# Mutations in a nanobody designed against PaaD

The target was the phenylacetic acid degradation protein PaaD from Agromyces, and the starting binder was a 118-residue nanobody. All structures and binding effects described here were computed, not measured.

Target sequence: MTDAATEPAINREMMQRDRAAAWLGLVVERDDPGHAVVSMVVREEMTNGFGITHGGIVFALADTAFAISCNEDERVTVAAGADIAFLKSTVPGQTLTATAVRRTRSGRTGLYDVSVVDEHGEAVAEFRGRSISTNRTF

Starting nanobody: QVQLQESGGGLVQAGGSLRLSCAASGSTLSDSYNGWYRQAPGKEREFVAAIMIRGTPNYADSVKGRFTISRDNAKNTVYLQMNSLKPEDTAVYYCAVLEFTPPVKKYWGQGTQVTVSS

Modelled complex:
């Protein structure tokens, strides 16, 4: 029996100093231009007063996937706005996976969709981010 | 088209071991989420274990320390090593693949029976 080895971590420069992502325990599963996949295991300290995953934590997961996906080239690209719909509550122990994809990019502006699913593939949240590329480069 | 073929189920005494296999075609397992789920009669299908794209394993609390998920990328196959089996582990075990494409796609195998006798 041969166990598959864990792949080396994707270590994007922008993520190296992302202390929020580190605290959340985010794992970058895929990082292609305009397509990012990020996973997170919900921990007990991530719950709100009802014992379910805090909406802000779900937002942070989606926002990180968005940030990775929209930084497709040498220009530093940042969020200009975002909207989220929360579709299903989650609890500690569940694995959430955010898939961010480019919808369109025009000039300095981009639009990206992020779908968050649980370990059953059921929809947890839908997120849309609007990006703007700055004059700064990495 | 994605096809998943589970194997390795059977009857085993409590305390015994089984190794389940899920061979995939039409999808590259190293590019996807690969999971095992189980369904006992009269119960909902529940999560057992998964291996993420980058190879990180995740387990349900009920199987931690007893089950090990692994993936052989060369054979495009995911495995579930089940040790210290209990009668409560009796169920049909399904493998599943999540492709994180727009949209996210899920595929199921046909299932394999695991029966743990006292």
């Amino acid at each position: 029996m041969t166990d598959a080895a864990t792949e080396p971590a994707i270590n994007r420069e922008m993520m190296q100093r992302d202390r929020a992502a580190a605290w959340l325990g985010l794992v970058v599963e895929r990082d292609d231009p305009g397509h990012a996949v990020v996973s997170m295991v919900v921990r007990e300290e991530m719950t709100n007063g009802f014992g379910i995953t805090h909406g802000g934590i779900v937002f942070a997961l989606a926002d990180t996937a968005f940030a990775i996906s929209c930084n497709e080239d040498e220009r530093v690209t940042v969020a200009a706005g975002a909207d989220i719909a929360f579709l299903k509550s989650t609890v500690p122990g569940q694995t959430l996976t955010a898939t961010a994809v480019r919808r369109t990019r025009s000039g300095r502006t981009g639009l990206y969709d992020v779908s968050v699913v649980d370990e059953h593939g059921e929809a947890v949240a839908e997120f849309r981010g609007r990006s703007i590329s700055t004059n700064r480069t990495f | 088209q994605v096809q998943l073929q589970e194997s390795g189920g059977g009857l085993v005494q409590a305390g015994g071991s089984l190794r389940l296999s899920c061979a995939a075609s039409g999808s590259t397992l190293s590019d996807s989420y690969n999971g095992w789920y189980r369904q006992a009669p009269g119960k909902e299908r529940e999560f057992v274990a998964a291996i993420m794209i980058r190879g990180t394993p995740n387990y349900a609390d009920s199987v931690k320390g007893r089950f090990t998920i692994s993936r052989d990328n060369a054979k495009n196959t995911v495995y579930l090593q089940m040790n210290s089996l209990k009668p409560e582990d009796t169920a049909v075990y399904y493998c599943a693949v999540l492709e994180f494409t727009p949209p996210v796609k899920k595929y199921w195998g046909q299932g394999t029976q695991v029966t743990v006798s006292s």

Numbering is sequential along each chain rather than by an antibody scheme.

The nanobody lay across a set of target strands and their adjoining loops. CDR3 covered target Val37, Thr97, Thr99 and Val101, while CDR2 met target Glu29 and the N-terminal segment. The target loop from Glu119 to Gly121 rested against CDR1, the framework and the base of CDR3. Each mutant was made from the best design so far and compared with it.

## Lys106 to Arg

Lys106, in CDR3, donated a hydrogen bond to the backbone of target His120. Predicted affinity for the Arg variant fell sharply. It could not be placed reliably on the target. Arginine keeps the charge, so its larger, flat tip may have fitted this loop poorly.

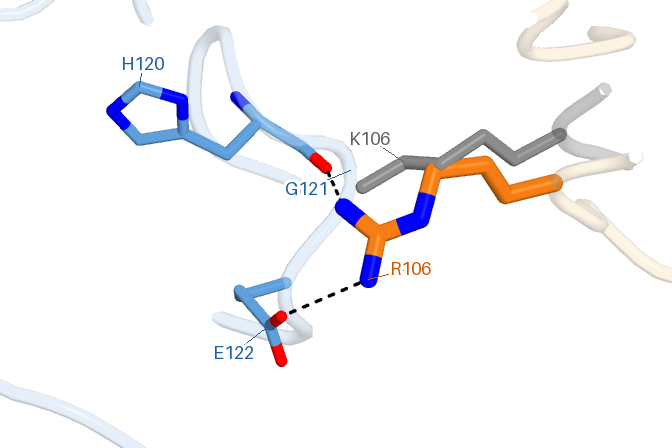
Lys106 to Arg near target His120, Gly121 and Glu122, with the old side chain gray, the new one orange and target residues blue. These views use one predicted model apiece and draw its polar contacts as dashes; a bond that most other predictions lack is treated as absent in the text.

## Leu98 to Tyr

Leu98, in CDR3, rested against target Gly121. The Tyr change was predicted to hurt binding severely. No dependable binding mode emerged. Glycine lets a neighbor approach the backbone closely, which may have left too little room for an aromatic ring.

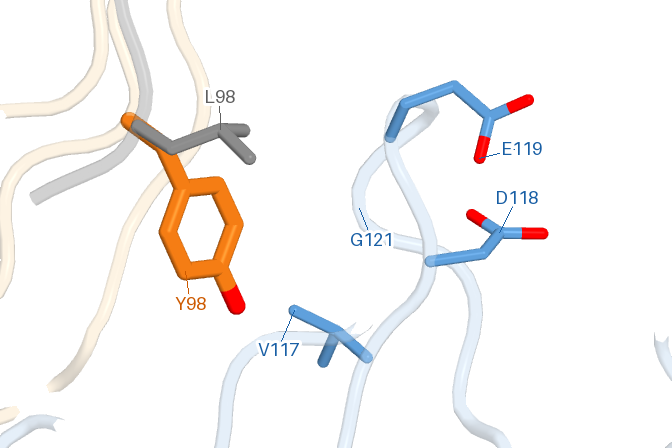
Leu98 to Tyr, overlaid on the earlier design's pose, with target Val117, Asp118, Glu119 and Gly121.

## Tyr33 to His and Phe100 to Thr

Tyr33, in CDR1, lay against target Glu119 and hydrogen-bonded to its backbone. Phe100, in CDR3, covered target Val37, Thr97 and Thr99, with a backbone hydrogen bond to target His35. The computed binding call for the pair was a large loss. The complex was left uncertain. Threonine may have been too small to cover the strands, but its effect was not separated from that of His33.

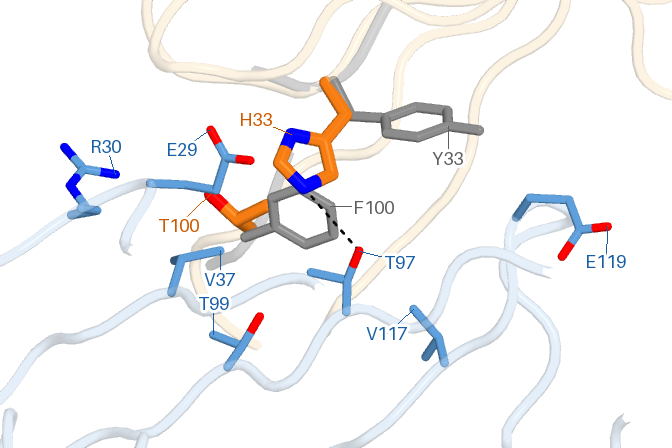
Tyr33 to His and Phe100 to Thr, with target Val37, Thr97, Thr99 and Glu119.

## Met52 to Asn

Met52, in CDR2, touched target Glu29 and Thr95. Predicted affinity for the Asn variant went down. Asn52 made no consistent contact, the pose shifted, and framework Tyr37 lost its hydrogen bond to the target Glu119 backbone. A short polar side chain probably could not fill the space methionine had occupied.

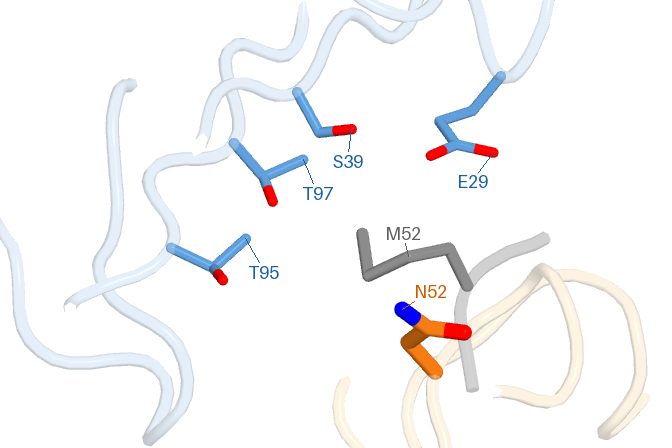
Met52 to Asn, with target Glu29, Ser39, Thr95 and Thr97.

## Asn58 to Tyr and Lys106 to Ser

Asn58, in CDR2, only grazed target Val41 and Thr95, while Lys106 bonded to the target His120 backbone. The combined change was predicted to hurt binding badly. No trustworthy pose was found, leaving it unclear whether the added ring, the shortened side chain or both were responsible.

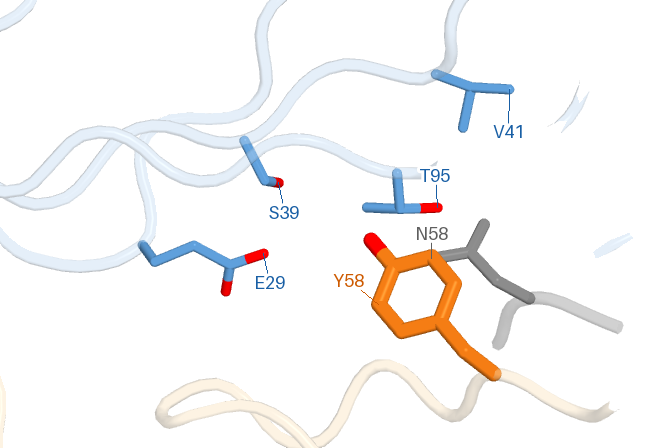
Asn58 to Tyr, with target Glu29, Ser39, Val41 and Thr95.

## Pro102 to Trp

Pro102, in CDR3, contacted target Val101. The computed binding call for Trp was a gain. Trp102 kept that contact and extended over target Asp113, Val114 and Ser115, although nanobody Arg54 stopped touching target Glu7. The broad indole probably buried strand surface beyond proline's reach. This mutant became the best design so far.

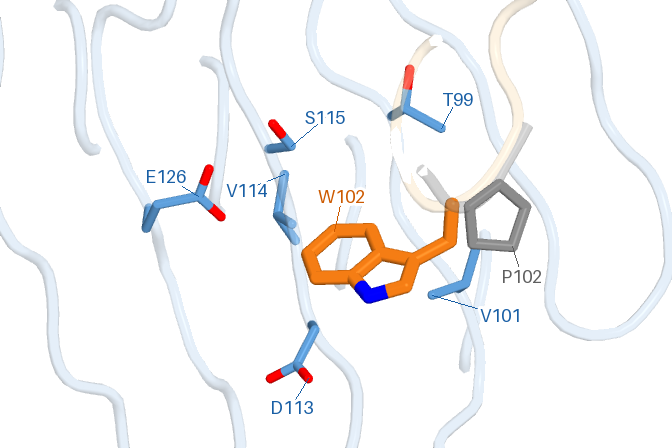
Pro102 to Trp, with target Val101, Asp113, Val114 and Ser115.

## Ile53 to Val and Thr101 to Gln

Ile53, in CDR2, leaned on target Glu29 and bonded to it through the nanobody backbone. Thr101, in CDR3, brushed target Thr99. Predicted affinity for the double variant dropped. Val53 still touched Glu29 but lost the hydrogen bond, Gln101 remained marginal, and nanobody Asn58 gained a bond to target Thr95. A slightly displaced CDR2 could explain the drop, though neither mutation was tested alone.

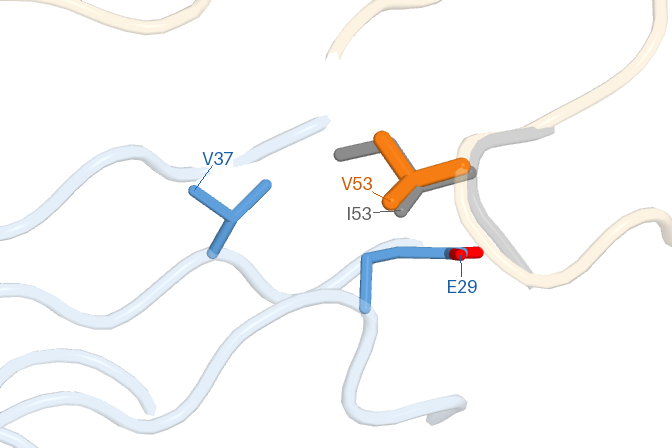
Ile53 to Val, with target Glu29 and Val37.

## Asn58 to Arg and Phe100 to Tyr

Asn58 sat at the fringe of target Val41 and Thr95, and Phe100 covered target Val37, Thr97 and Thr99. The combined change was predicted to help binding. Arg58 settled against Val41, Tyr100 retained the phenylalanine's contacts, and nanobody Arg54 gained a main-chain hydrogen bond with target Glu7. Arginine's reach may have helped, but the credit could not be divided. Both mutations were carried forward.

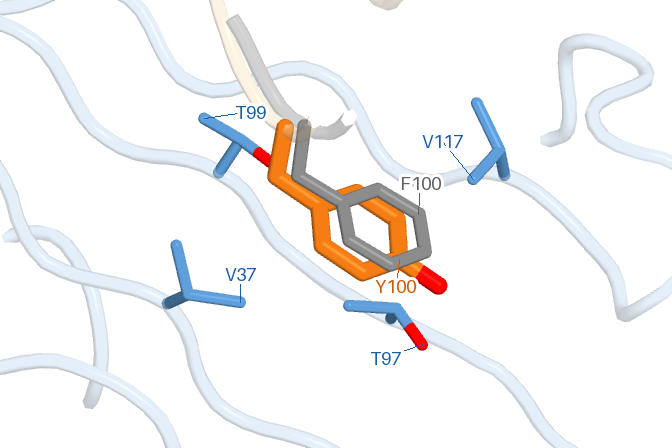
Phe100 to Tyr, with target Val37, Thr97, Thr99 and Val117.

## Arg54 to Phe and Gly55 to Leu

In CDR2, Arg54 hydrogen-bonded to target Glu7, Pro8 and Glu29, while Gly55 skimmed target Ala5 and Thr6. The computed binding call for the pair was a heavy loss. Phe54 held only Glu29, Leu55 met target Val27, Glu29 and Val41, and nanobody Met52 left target Thr95. The new nonpolar contacts apparently did not replace the hold on the N-terminal segment, and losing glycine may also have strained the loop.

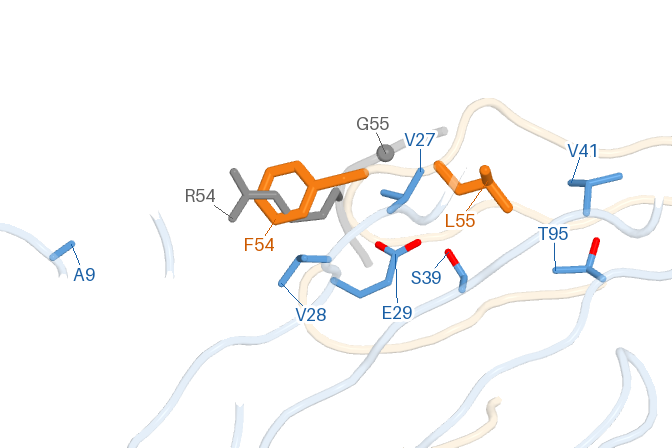
Arg54 to Phe and Gly55 to Leu, with target Ala9, Val27, Glu29 and Val41.

## Tyr33 to Phe and Leu98 to Ile

Tyr33 touched target Glu119 and bonded to its backbone, and Leu98 adjoined target Gly121. Predicted affinity for the double variant went up. Both new residues kept those partners, although Phe33 could not form the hydrogen bond. In the framework, Ser70 gained a bond to target Asp3 and Tyr79 reached target Met1. The local contacts did not explain the gain, which may have reflected a subtle reseating. Both mutations were kept.

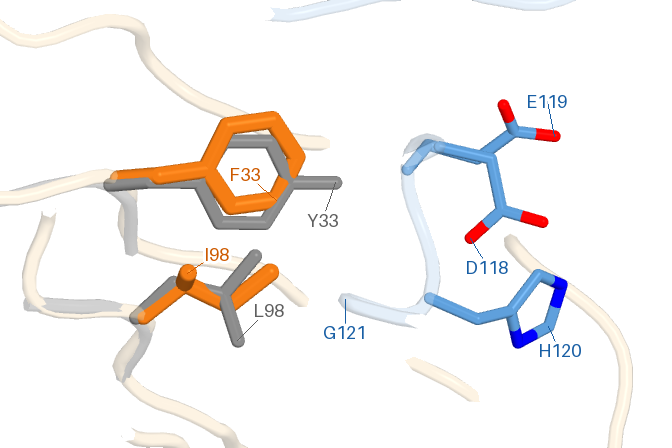
Tyr33 to Phe and Leu98 to Ile, with target Asp118, Glu119, His120 and Gly121.

## Phe33 to Ser and Lys106 to Val

Phe33 lay against target Glu119. Lys106 bonded to the target His120 backbone and by now also formed a salt bridge with target Glu122. The combined change was predicted to be roughly neutral for binding. Ser33 had no stable partner, Val106 touched target Gly121, and nanobody Ser70 and Arg54 lost bonds to the target's N-terminal segment. Neither the ring nor the charge appeared indispensable, perhaps because valine's contact compensated. The mutations were not retained.

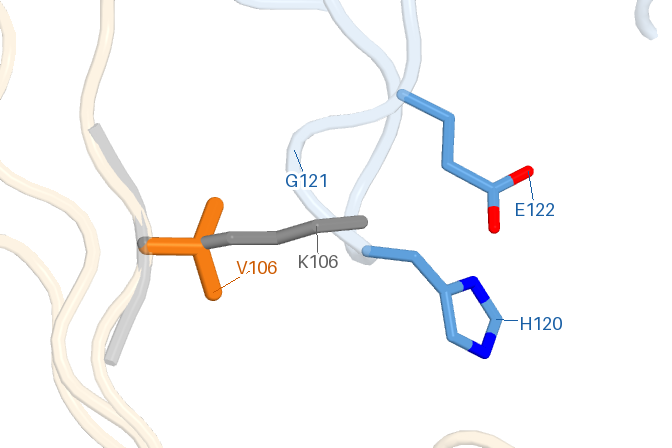
Lys106 to Val, with target His120, Gly121 and Glu122.

## Asp31 to Ile and Arg58 to Leu

Asp31, in CDR1, lightly touched target Arg30. Arg58 contacted target Val41 and by now hydrogen-bonded to target Thr95 and the Gly93 backbone. The computed binding call for the pair was a loss. Ile31 found no lasting partner, Leu58 merely rested on Thr95, and nanobody Arg54 and Met52 lost target Glu7 and Thr95, respectively. Leucine's inability to donate side-chain hydrogen bonds plausibly contributed.

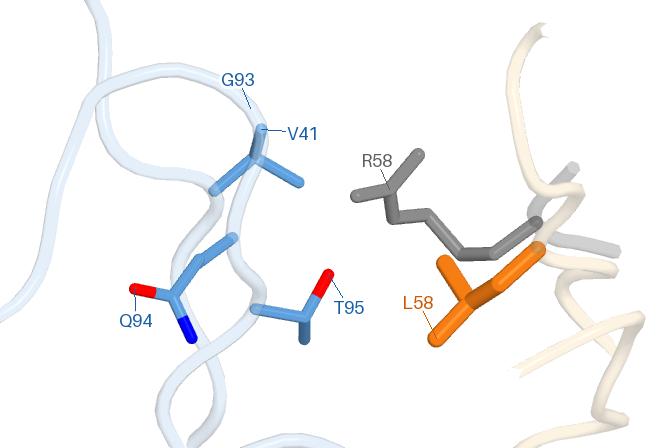
Arg58 to Leu, with target Val41, Gly93, Gln94 and Thr95.

## Tyr100 to Phe and Trp102 to Phe

Tyr100 covered target Val37, Thr97 and Thr99, and Trp102 spanned target Val101 and Asp113 to Ser115. Predicted affinity for the double variant stayed about the same. Phe100 preserved the contacts, Phe102 kept only Val101 and Asp113, and nanobody Arg58 lost its hydrogen bonds. Phenyl rings seemed to provide enough cover at both sites. The best design so far was unchanged.

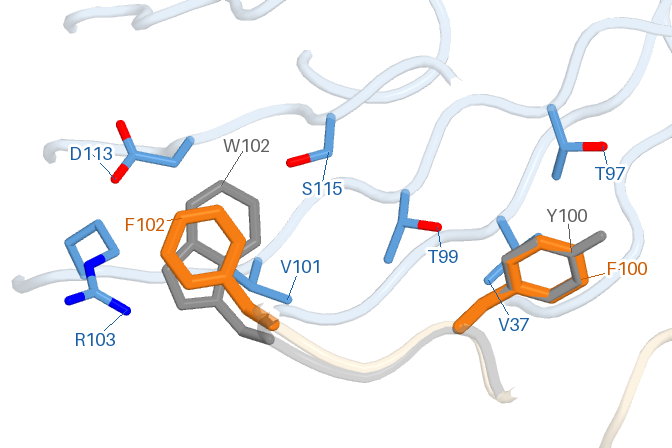
Tyr100 to Phe and Trp102 to Phe, with target Val37, Thr97, Thr99, Val101 and Asp113.

## Arg54 to Trp and Arg58 to Leu

Arg54 engaged target Glu7, Pro8, Ile10 and Glu29, while Arg58 engaged target Val41, Gly93 and Thr95. The combined change was predicted to hurt binding greatly. The mutant had no well-defined placement. Leu58 had accompanied a milder loss earlier, suggesting that a bulky, uncharged Trp54 suited this acidic region poorly.

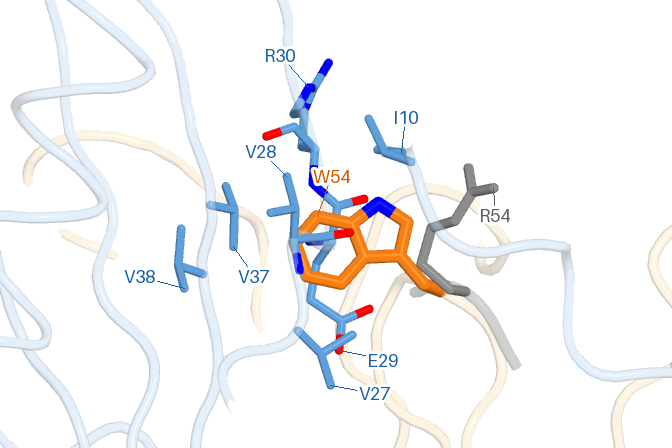
Arg54 to Trp, overlaid on the earlier design's pose, with target Ile10, Val28, Glu29 and Arg30.

## Ile53 to Trp

Ile53 met target Glu29 through close contact and a backbone hydrogen bond. The computed binding call for Trp was a large loss. No credible pose remained. The indole was probably too bulky to let CDR2 sit against this strand.

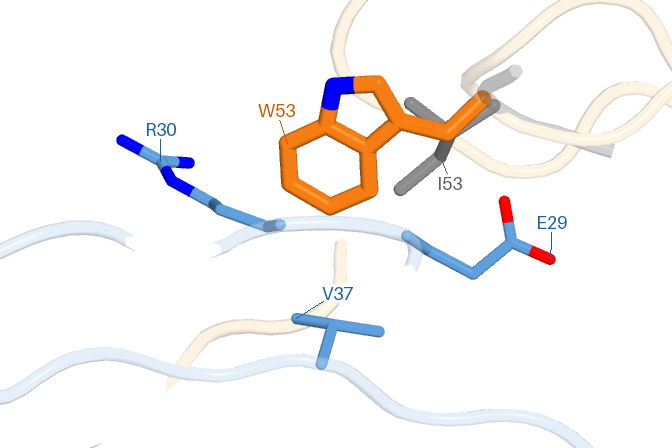
Ile53 to Trp, with target Glu29, Arg30 and Val37.

## Met52 to Phe and Tyr100 to Trp

Met52 touched target Glu29 and Thr95, and Tyr100 lay over target Val37, Thr97 and Thr99. Predicted affinity for the double variant fell steeply. Its position on the target was unresolved. Either larger ring could have crowded the strands.

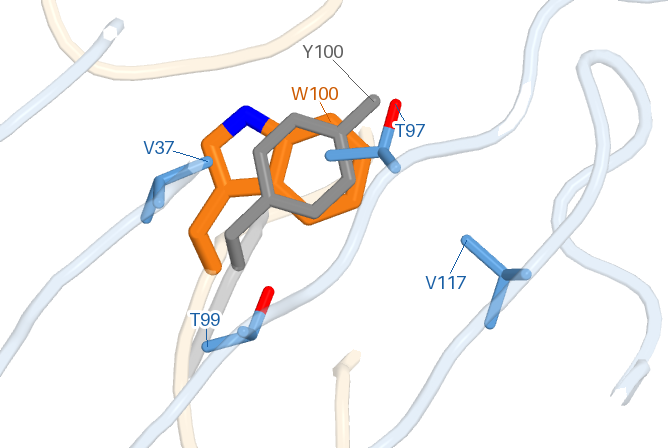
Tyr100 to Trp, with target Val37, Thr97, Thr99 and Val117.

## Arg58 to Ile and Trp102 to Asn

Arg58 reached target Val41, Gly93 and Thr95, and Trp102 covered target Val101 and Asp113 to Ser115. The combined change was predicted to hurt binding. Ile58 touched only Thr95, and several contacts with the target's N-terminal segment disappeared. Asn102 kept Val101 and hydrogen-bonded to target Arg103 and Ser115, but these bonds apparently did not offset losing the ring and the arginine together.

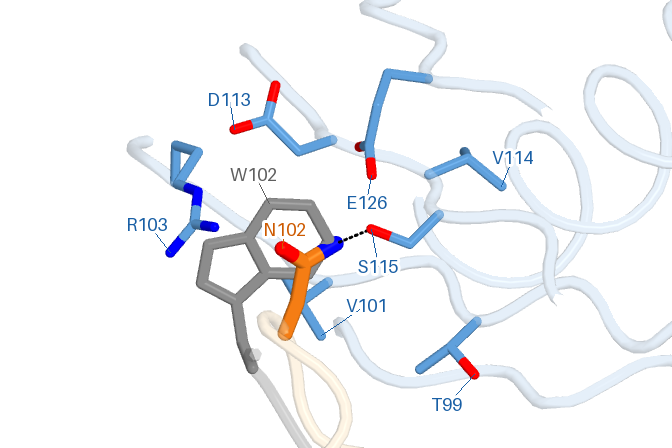
Trp102 to Asn, with target Val101, Arg103, Asp113 and Ser115.

## The final design and what the target favors

The best design overall carried Phe33, Arg58, Ile98, Tyr100 and Trp102. Its predicted binding was far better than that of the start, and its interface was modelled with confidence.

Final nanobody: QVQLQESGGGLVQAGGSLRLSCAASGSTLSDSFNGWYRQAPGKEREFVAAIMIRGTPRYADSVKGRFTISRDNAKNTVYLQMNSLKPEDTAVYYCAVIEYTWPVKKYWGQGTQVTVSS

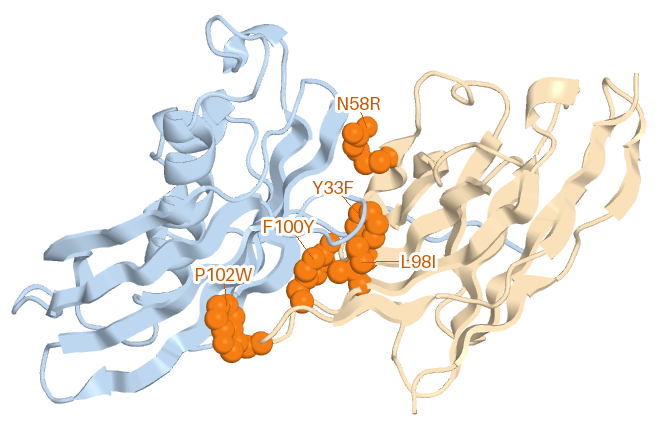
The whole final complex, with the target pale blue, the nanobody pale orange and side chains differing from the start as orange spheres.

The predictions favored aromatic cover of the target strands by CDR3: Tyr or Phe at 100 over target Val37, Thr97 and Thr99, and Trp or Phe at 102 over target Val101 and Asp113. In CDR2, they favored flexible Met52 and aliphatic Ile53 beside target Glu29, Arg54 toward the N-terminal segment, and Arg58 near target Val41 and Thr95. Against the target's Glu119 loop, Ile or Leu suited position 98, while positions 33 and 106 tolerated Ser and Val together.

The clearest substitutions to avoid, each predicted to weaken binding on its own, were large rings at 53 or 98, Asn at 52 and Arg at 106. Aromatics at 54, aliphatic residues at 58 and Thr or Trp at 100 were also disfavored, though only in combination with other mutations.